The surface this nanobody covers on Immunity protein 50, from Enterobacterales, is a set of strands and their neighbouring loops, where hydrophobic side chains lie among charged ones. Every structure and binding outcome here is a computational prediction, and none comes from an experiment.

Target sequence: MDSSDKMIFWNELDGAALLNRVFSEPVKISHVELFDFSVNRNGPSVIVSFDLIDQLPDKAPPKWGEFNRCRCGINCGGVDELEINGISTRLNALVIISSIDGTNYVRFLSEKFKLSLKCKHIQFMGPSVYLDG

Starting nanobody, numbered sequentially rather than by an antibody scheme: EVQLVESGGGLVQPGGSLRLSCVGSGRTFSDTLPGWYRQAPGQEPEFLARIIDDEDPIYADSVKGRFTISRDLAKSTVYLQMDYLKPEDTAVYYCNALSRYSTDEAWGQGTQVTVSS

The two are predicted to dock like this:
Amino acid sequence: MDSSDKMIFWNELDGAALLNRVFSEPVKISHVELFDFSVNRNGPSVIVSFDLIDQLPDKAPPKWGEFNRCRCGINCGGVDELEINGISTRLNALVIISSIDGTNYVRFLSEKFKLSLKCKHIQFMGPSVYLDG
Amino acid sequence: EVQLVESGGGLVQPGGSLRLSCVGSGRTFSDTLPGWYRQAPGQEPEFLARIIDDEDPIYADSVKGRFTISRDLAKSTVYLQMDYLKPEDTAVYYCNALSRYSTDEAWGQGTQVTVSS
């Protein structure tokens, strides 16, 4: 049976338990502000960290204090193909995650940056919060 | 698999308009994210615009407000409307498509746009 699916919400990924607790509504996969990415050949894996745009936890524990930024990430494991074009210090990128037959395809797209990868596993990381000032 | 053919290039005076077309073929064209790039002689390729599903299109800052990307799914065609053209818009314009369910990327052969008085 062929199975293909576009991921709509970050909440659909493994590791999203904390995300589910601190947001009252599902968090749509859309634009993010890229912070960092790294490639580890021993996985092989690619980790991408980013801030959500215009989406902040609305059920955050009081001990988190004041914040205006929400940091998330994904750990892409079993990476088989990776292409990176362009580098910029700060960029708003659209995220697209799709799967077919148990394989995941991840893209980060902006005017000056394009990242495309194929991987077997995606683990959501975070959220965490901070105050940018 | 996905094949792209551009048309609509030509010579136009500064301040003029031109509409490029890109016809996509292949079973998976509807599953792609089509876009436009250009390359002037001696320059690196420059991203211009891309259609994203239900999101607003992505535009390069250099063409925002002057260029408009659109798509007719029934005709398997992507358009680039270019208004207020300048001599620096002179380049070969390429249609591009990113596959959603692979890392594949398709390119057309390009169409020349020349903006000159």
């Amino acid at each position: 049976m062929d199975s293909s699916d576009k991921m709509i919400f970050w909440n659909e990924l493994d590791g999203a338990a904390l995300l589910n607790r601190v947001f009252s509504e599902p968090v749509k996969i859309s634009h993010v502000e890229l912070f960092d990415f790294s490639v580890n050949r021993n996985g092989p894996s690619v980790i991408v960290s980013f801030d959500l745009i215009d989406q902040l936890p609305d059920k955050a524990p009081p001990k988190w204090g004041e914040f205006n930024r929400c940091r998330c990430g994904i750990n892409c494991g079993g990476v088989d193909e990776l292409e990176i074009n362009g580098i910029s210090t700060r960029l708003n990128a659209l995220v697209i995650i799709s799967s077919i037959d148990g394989t995941n395809y991840v893209r980060f797209l902006s005017e000056k940056f394009k990242l495309s990868l194929k991987c077997k596993h995606i683990q959501f990381m975070g959220p965490s919060v901070y105050l940018d000032g | 698999e996905v094949q792209l053919v551009e048309s609509g290039g030509g010579l136009v005076q500064p301040g003029g308009s031109l509409r490029l077309s890109c016809v996509g073929s292949g079973r998976t064209f509807s599953d792609t994210l089509p876009g436009w790039y250009r390359q002037a002689p001696g320059q690196e390729p420059e991203f211009l615009a891309r259609i994203i599903d239900d999101e607003d299109p992505i535009y390069a800052d250099s063409v925002k407000g002057r260029f408009t990307i659109s798509r007719d799914l029934a005709k398997s065609t992507v358009y680039l409307q270019m208004d207020y053209l300048k001599p620096e818009d002179t380049a070969v314009y390429y249609c591009n498509a990113l596959s959603r369910y692979s890392t594949d990327e398709a390119w057309g052969q390009g169409t020349q746009v020349t903006v000159s008085s």

At the outset, CDR1 and CDR2 cover the target's Leu94, Ile96 and Leu109, and CDR2 forms salt bridges with its Lys6 and Lys28. CDR3 makes backbone hydrogen bonds to target Arg107, while the framework meets target Glu111.

## Ile52Val and Arg100Ser

Ile52 in CDR2 rests against target Leu94, while Arg100 in CDR3 lies on target Ser98, near the like-charged Lys6. The variant with both substitutions ranks far lower than the start, which remains the running best. No reliable complex emerges, so neither change can be singled out.

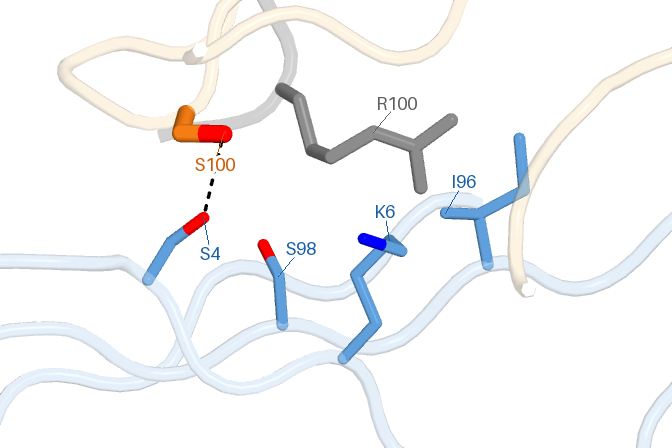
Arg100Ser beside target Ser4, Lys6, Ile96 and Ser98, with the old side chain gray, the new one orange and target residues blue. In every panel, a dashed line is a polar contact in that particular model; the discussion ignores those that don't recur across predictions.

## Ser99Phe

The binder's Ser99, in CDR3, makes a backbone hydrogen bond to target Arg107. Phenylalanine here is predicted to boost binding, and this variant becomes the running best. The contact is unchanged and does not explain the gain; perhaps the ring helps shape the loop.

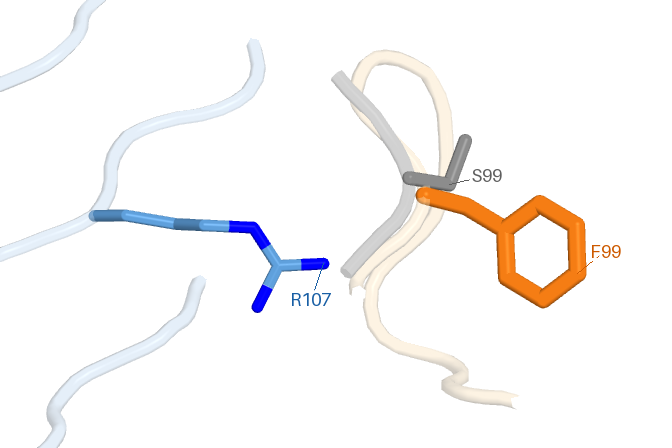
Ser99Phe beside target Arg107.

## Tyr101Gln and Asp104Phe

In CDR3, Tyr101 spreads across the target's Ser4, Ser98, Ser99, Ile100 and Tyr105, and the backbone of Asp104 bonds to target Arg107. Replacing both brings a large predicted loss, and the pair is dropped. The binder can no longer be placed with confidence. Losing the broad aromatic contact is a plausible cause, though Asp104Phe may contribute.

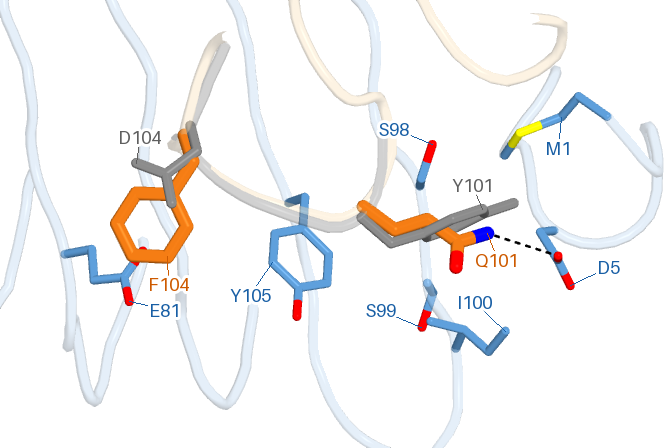
Tyr101Gln and Asp104Phe with target Glu81, Ser98, Ser99, Ile100 and Tyr105.

## Glu55Gly, Ile58Val, Phe99Gly and Tyr101Ser

In CDR2, Glu55 pairs with target Lys28 and touches Leu94, and Ile58 meets target Leu109. In CDR3, Phe99 bonds to target Arg107 and Tyr101 covers the patch around target Ile100. This variant is a much poorer predicted binder and is set aside. Its placement is uncertain; the smaller side chains probably sacrifice packing, and the glycines may loosen both loops.

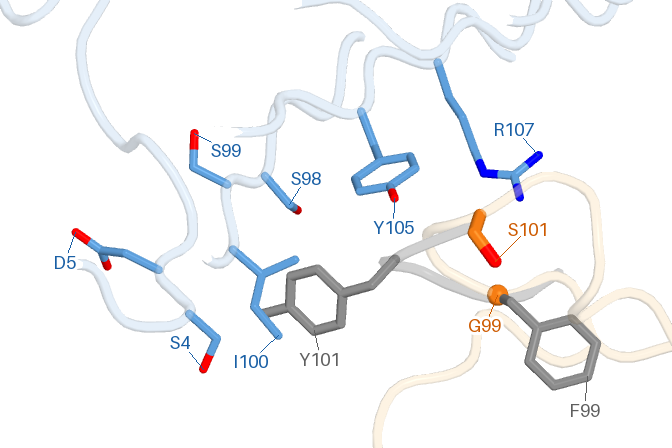
Tyr101Ser and Phe99Gly laid onto the earlier design's pose, near target Ser98, Ile100, Tyr105 and Arg107.

## Ile52Val and Ser102Ala

Ile52 now touches target Leu94 and Ile96, and Ser102 in CDR3 bonds through its backbone to target Arg107. Predicted binding is essentially unchanged, so the running best stays. Both new residues keep those contacts, although binder Leu33 leaves target Ile96 and binder Asp104 loses its bond to Arg107. The serine hydroxyl seems dispensable, as one would expect for a backbone interaction.

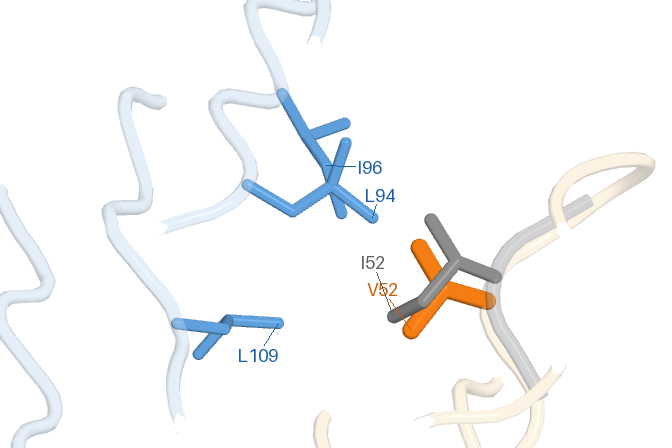
Ile52Val with target Leu94, Ile96 and Leu109.

## Arg100Ser

Arg100, which lies against target Ser98, now changes alone. The substitution is expected to reduce affinity sharply and is not kept. Serine only grazes target Ser98 and Tyr105, and CDR2 loses contacts too: Glu55 with target Lys28 and Leu94, and Ile58 with target Leu109. In this background, the long side chain may help seat the whole binder, which could also account for the first variant.

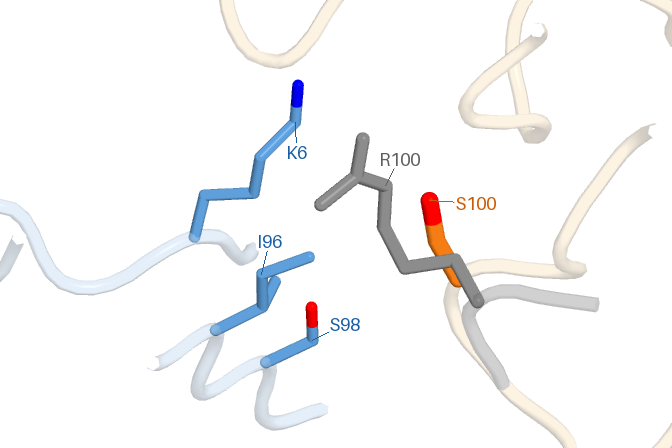
Arg100Ser with target Lys6, Ile96 and Ser98.

## Leu33Tyr and Tyr101Ser

Leu33 in CDR1 sits on target Ile96, and Tyr101 covers the patch around target Ile100. Together the substitutions are predicted to diminish binding, leaving the running best in place.

Tyr33 reaches target Lys6 as well as Ile96, but Ser101 offers only a backbone hydrogen bond to target Tyr105. The binder shifts: its Ile52 meets target Lys6 and its Asp56 takes over Lys28 from Glu55, while its Asp53 salt bridge and Phe47 packing disappear. The missing ring at 101 may outweigh the new contacts.

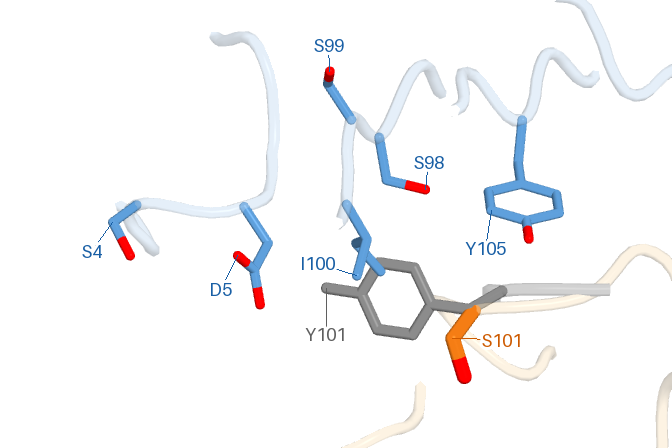
Tyr101Ser with target Ser4, Ser98, Ser99, Ile100 and Tyr105.

## Leu33Gln, Ile52Trp, Phe99Tyr and Ser102Ile

Between them, Leu33 and Ile52 cover target Leu94 and Ile96, while Phe99 and Ser102 make backbone bonds to target Arg107. The variant ranks far lower and is discarded. It has no dependable binding geometry. A polar glutamine and a bulky tryptophan may fit the hydrophobic patch poorly, but the effects cannot be separated.

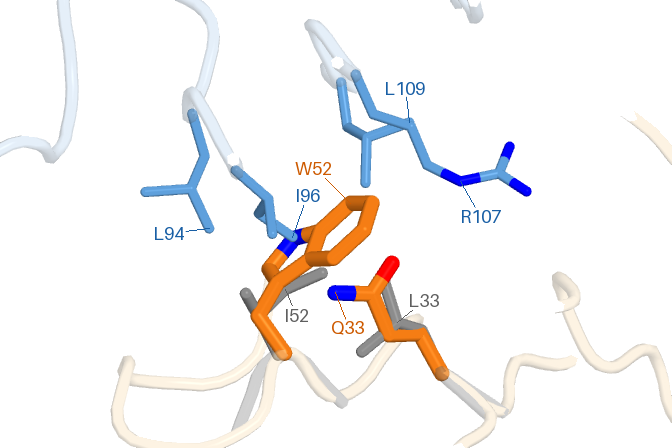
Ile52Trp and Leu33Gln laid onto the earlier design's pose, with target Leu94, Ile96, Arg107 and Leu109.

## Leu33Tyr, Ile58Val, Arg100Ser and Thr103Ile

Leu33, Ile58 and Arg100 touch the target's Ile96, Leu109 and Ser98, respectively. Thr103 in CDR3 hydrogen-bonds to target Glu81 and lies against Ser116 and Leu117. The result is a predicted gain, and all four substitutions enter the running best.

In a shifted complex, Ile103 spans the target's Glu81, Glu83, Ser116, Leu117 and Lys118 and adds a backbone bond to Arg107. Tyr33 picks up target Lys6, the Ser100 backbone bonds to target Ser98, and Val58 makes only glancing contact. Binder Asp56 again replaces Glu55 at target Lys28, suggesting that the shared Tyr33 encourages this arrangement. Broader packing may be why Ser100 is now tolerated, though no single substitution can take the credit.

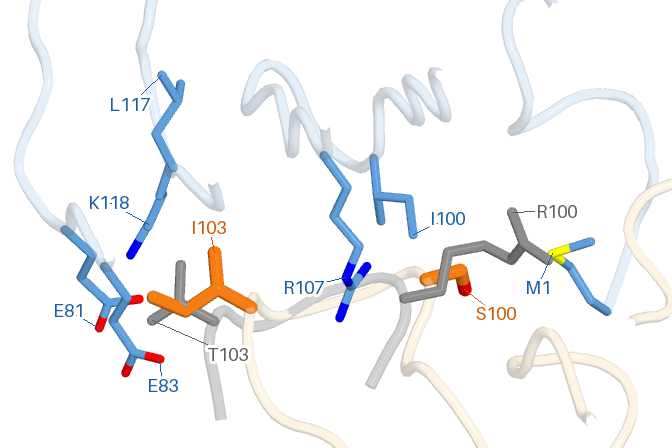
Thr103Ile and Arg100Ser with target Glu81, Glu83, Ile100, Arg107, Leu117 and Lys118.

## Ile52Leu and Asp53Ser

In CDR2, Ile52 contacts target Lys6, Leu94 and Ile96, whereas Asp53 now only brushes target Lys6 and Lys28. This variant is a better predicted binder and takes over as the running best.

Leu52 keeps only target Leu94, but Ser53 nestles against target Lys6 and Ile8 and hydrogen-bonds to the Met7 backbone. The binder's Ser30 and Thr32 gain backbone bonds to target Lys6, and its Tyr33 reaches target Ser98. The pair seems to let the target's N-terminal loop settle closer.

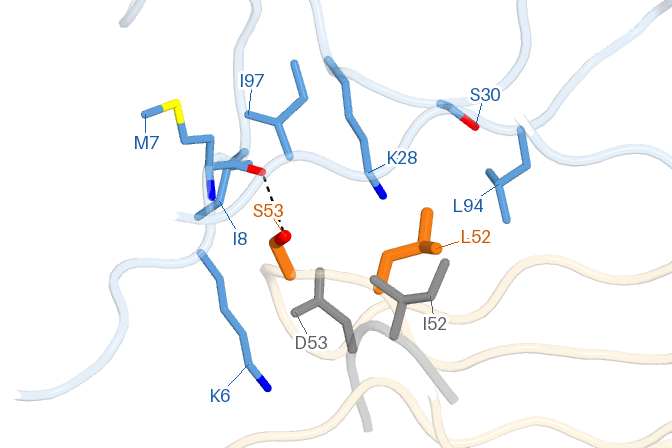
Ile52Leu and Asp53Ser with target Lys6, Met7, Ile8, Lys28 and Leu94.

## Tyr33Phe

Tyr33 lies across target Lys6, Ile96 and Ser98. Removing its hydroxyl leaves predicted affinity about level, and the running best retains tyrosine. Phenylalanine touches the same residues, so the ring probably does the work.

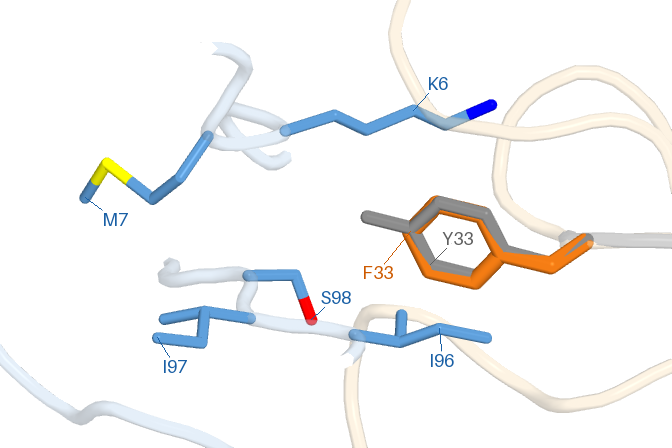
Tyr33Phe with target Lys6, Ile96 and Ser98.

## Arg50Ser, Asp56Gln, Phe99Tyr and Ser102Asn

Arg50 in CDR2 skims target Leu94 and Ile96, Asp56 pairs with target Lys28, and Phe99 and Ser102 bond to target Arg107. A large predicted loss follows, and nothing is carried forward. The backbone bonds survive, but neutral Gln56 cannot form the salt bridge, and binder Ile103 loses target Glu83. The missing charge pair is one likely contributor.

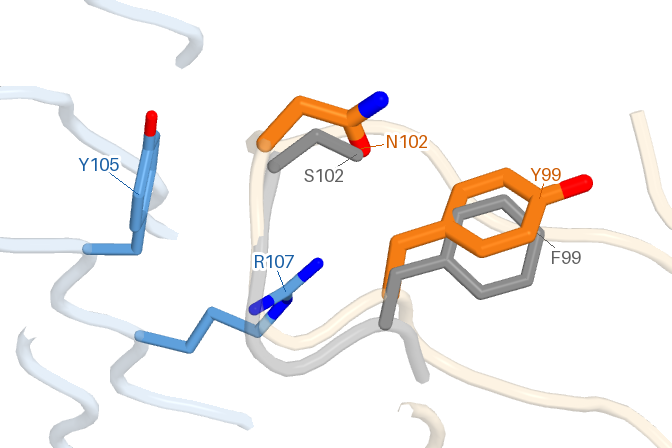
Ser102Asn and Phe99Tyr with target Tyr105 and Arg107.

## Phe29Pro, Tyr33Asn, Arg50Trp and Leu98Lys

Phe29 in CDR1 grazes target Lys6, Tyr33 covers target Lys6, Ile96 and Ser98, Arg50 skims the hydrophobic patch, and Leu98 in CDR3 leans on target Arg107. The combination is predicted to diminish binding greatly and is dropped. With no trustworthy complex, we can only suspect the lost ring at 33 or the positive charge introduced beside Arg107.

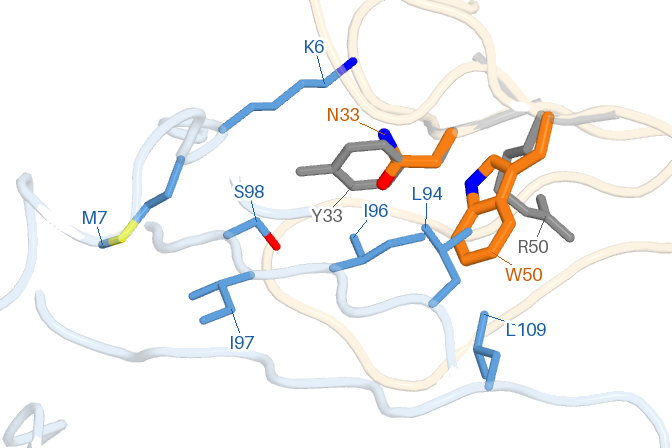
Tyr33Asn and Arg50Trp laid onto the earlier design's pose, with target Lys6, Leu94, Ile96 and Ser98.

## Phe99Arg

Phe99 contacts target Arg107 through its backbone. With arginine here, the variant ranks far lower, so phenylalanine stays. The bond persists, but the binder shifts. Its Leu52 gains target Lys6 and Ile96, while CDR1 loses its backbone bonds to Lys6 and its contact with Ser98. Repulsion from Arg107 or an altered loop shape could be responsible.

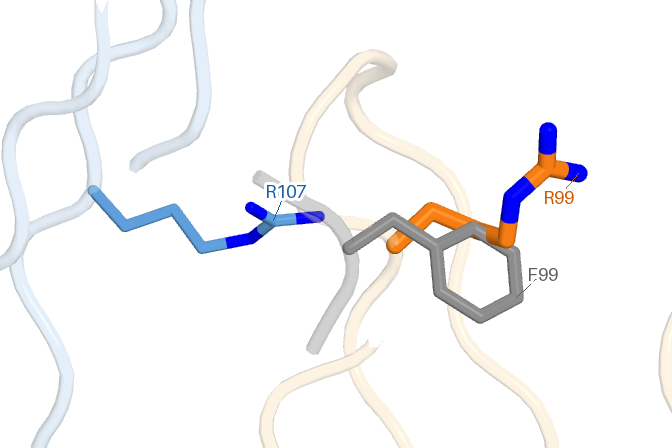
Phe99Arg beside target Arg107.

## Thr32Val, Tyr33Asn, Ser53Val and Leu98Phe

Thr32, Tyr33 and Ser53 all engage target Lys6, and Leu98 rests on target Arg107. These substitutions are expected to reduce affinity substantially, and the running best stands. No convincing complex is modelled. Removing the ring at 33 and the hydroxyl at 53 may undo the hold on the target's N-terminal loop.

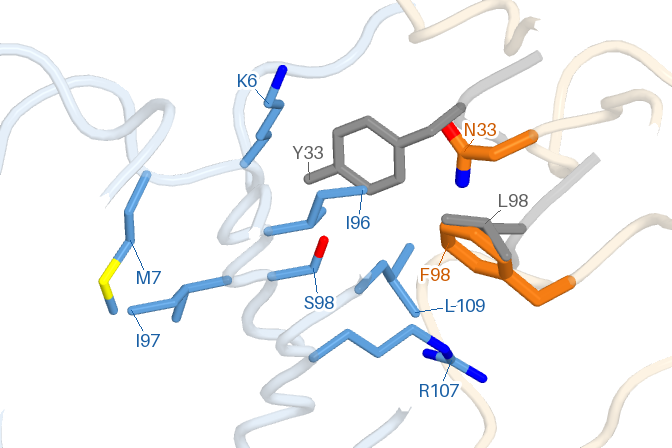
Leu98Phe and Tyr33Asn with target Lys6, Ile96, Ser98, Arg107 and Leu109.

## The final design and what the target favors

The overall best carries Leu33Tyr, Ile52Leu, Asp53Ser, Ile58Val, Ser99Phe, Arg100Ser and Thr103Ile, and is a far better predicted binder than the start.

Final sequence: EVQLVESGGGLVQPGGSLRLSCVGSGRTFSDTYPGWYRQAPGQEPEFLARILSDEDPVYADSVKGRFTISRDLAKSTVYLQMDYLKPEDTAVYYCNALFSYSIDEAWGQGTQVTVSS

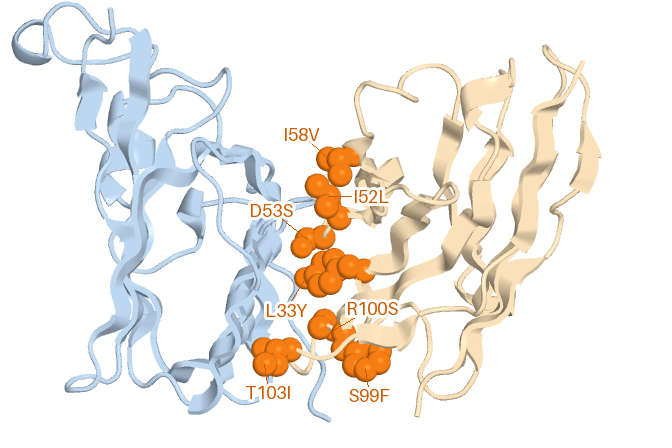
The final complex, with the target pale blue, the binder pale orange and side chains that differ from the start as orange spheres.

The predictions favor a CDR3 whose backbone bonds to target Arg107, with phenylalanine at 99, tyrosine retained at 101 and isoleucine at 103 lying across the strands. They favor an aromatic ring at binder position 33 over target Lys6 and Ile96, a medium aliphatic residue at 52 on target Leu94, a small hydrogen-bonding residue at 53 by target Met7, and an acidic CDR2 facing target Lys28. Several of these preferences rest on combined substitutions.

The clearest things to avoid in the binder are arginine at 99 and serine at 100 without accompanying changes. More tentatively, the predictions disfavor polar, nonaromatic residues at 33 or 101, and loss of the negative charge at 56.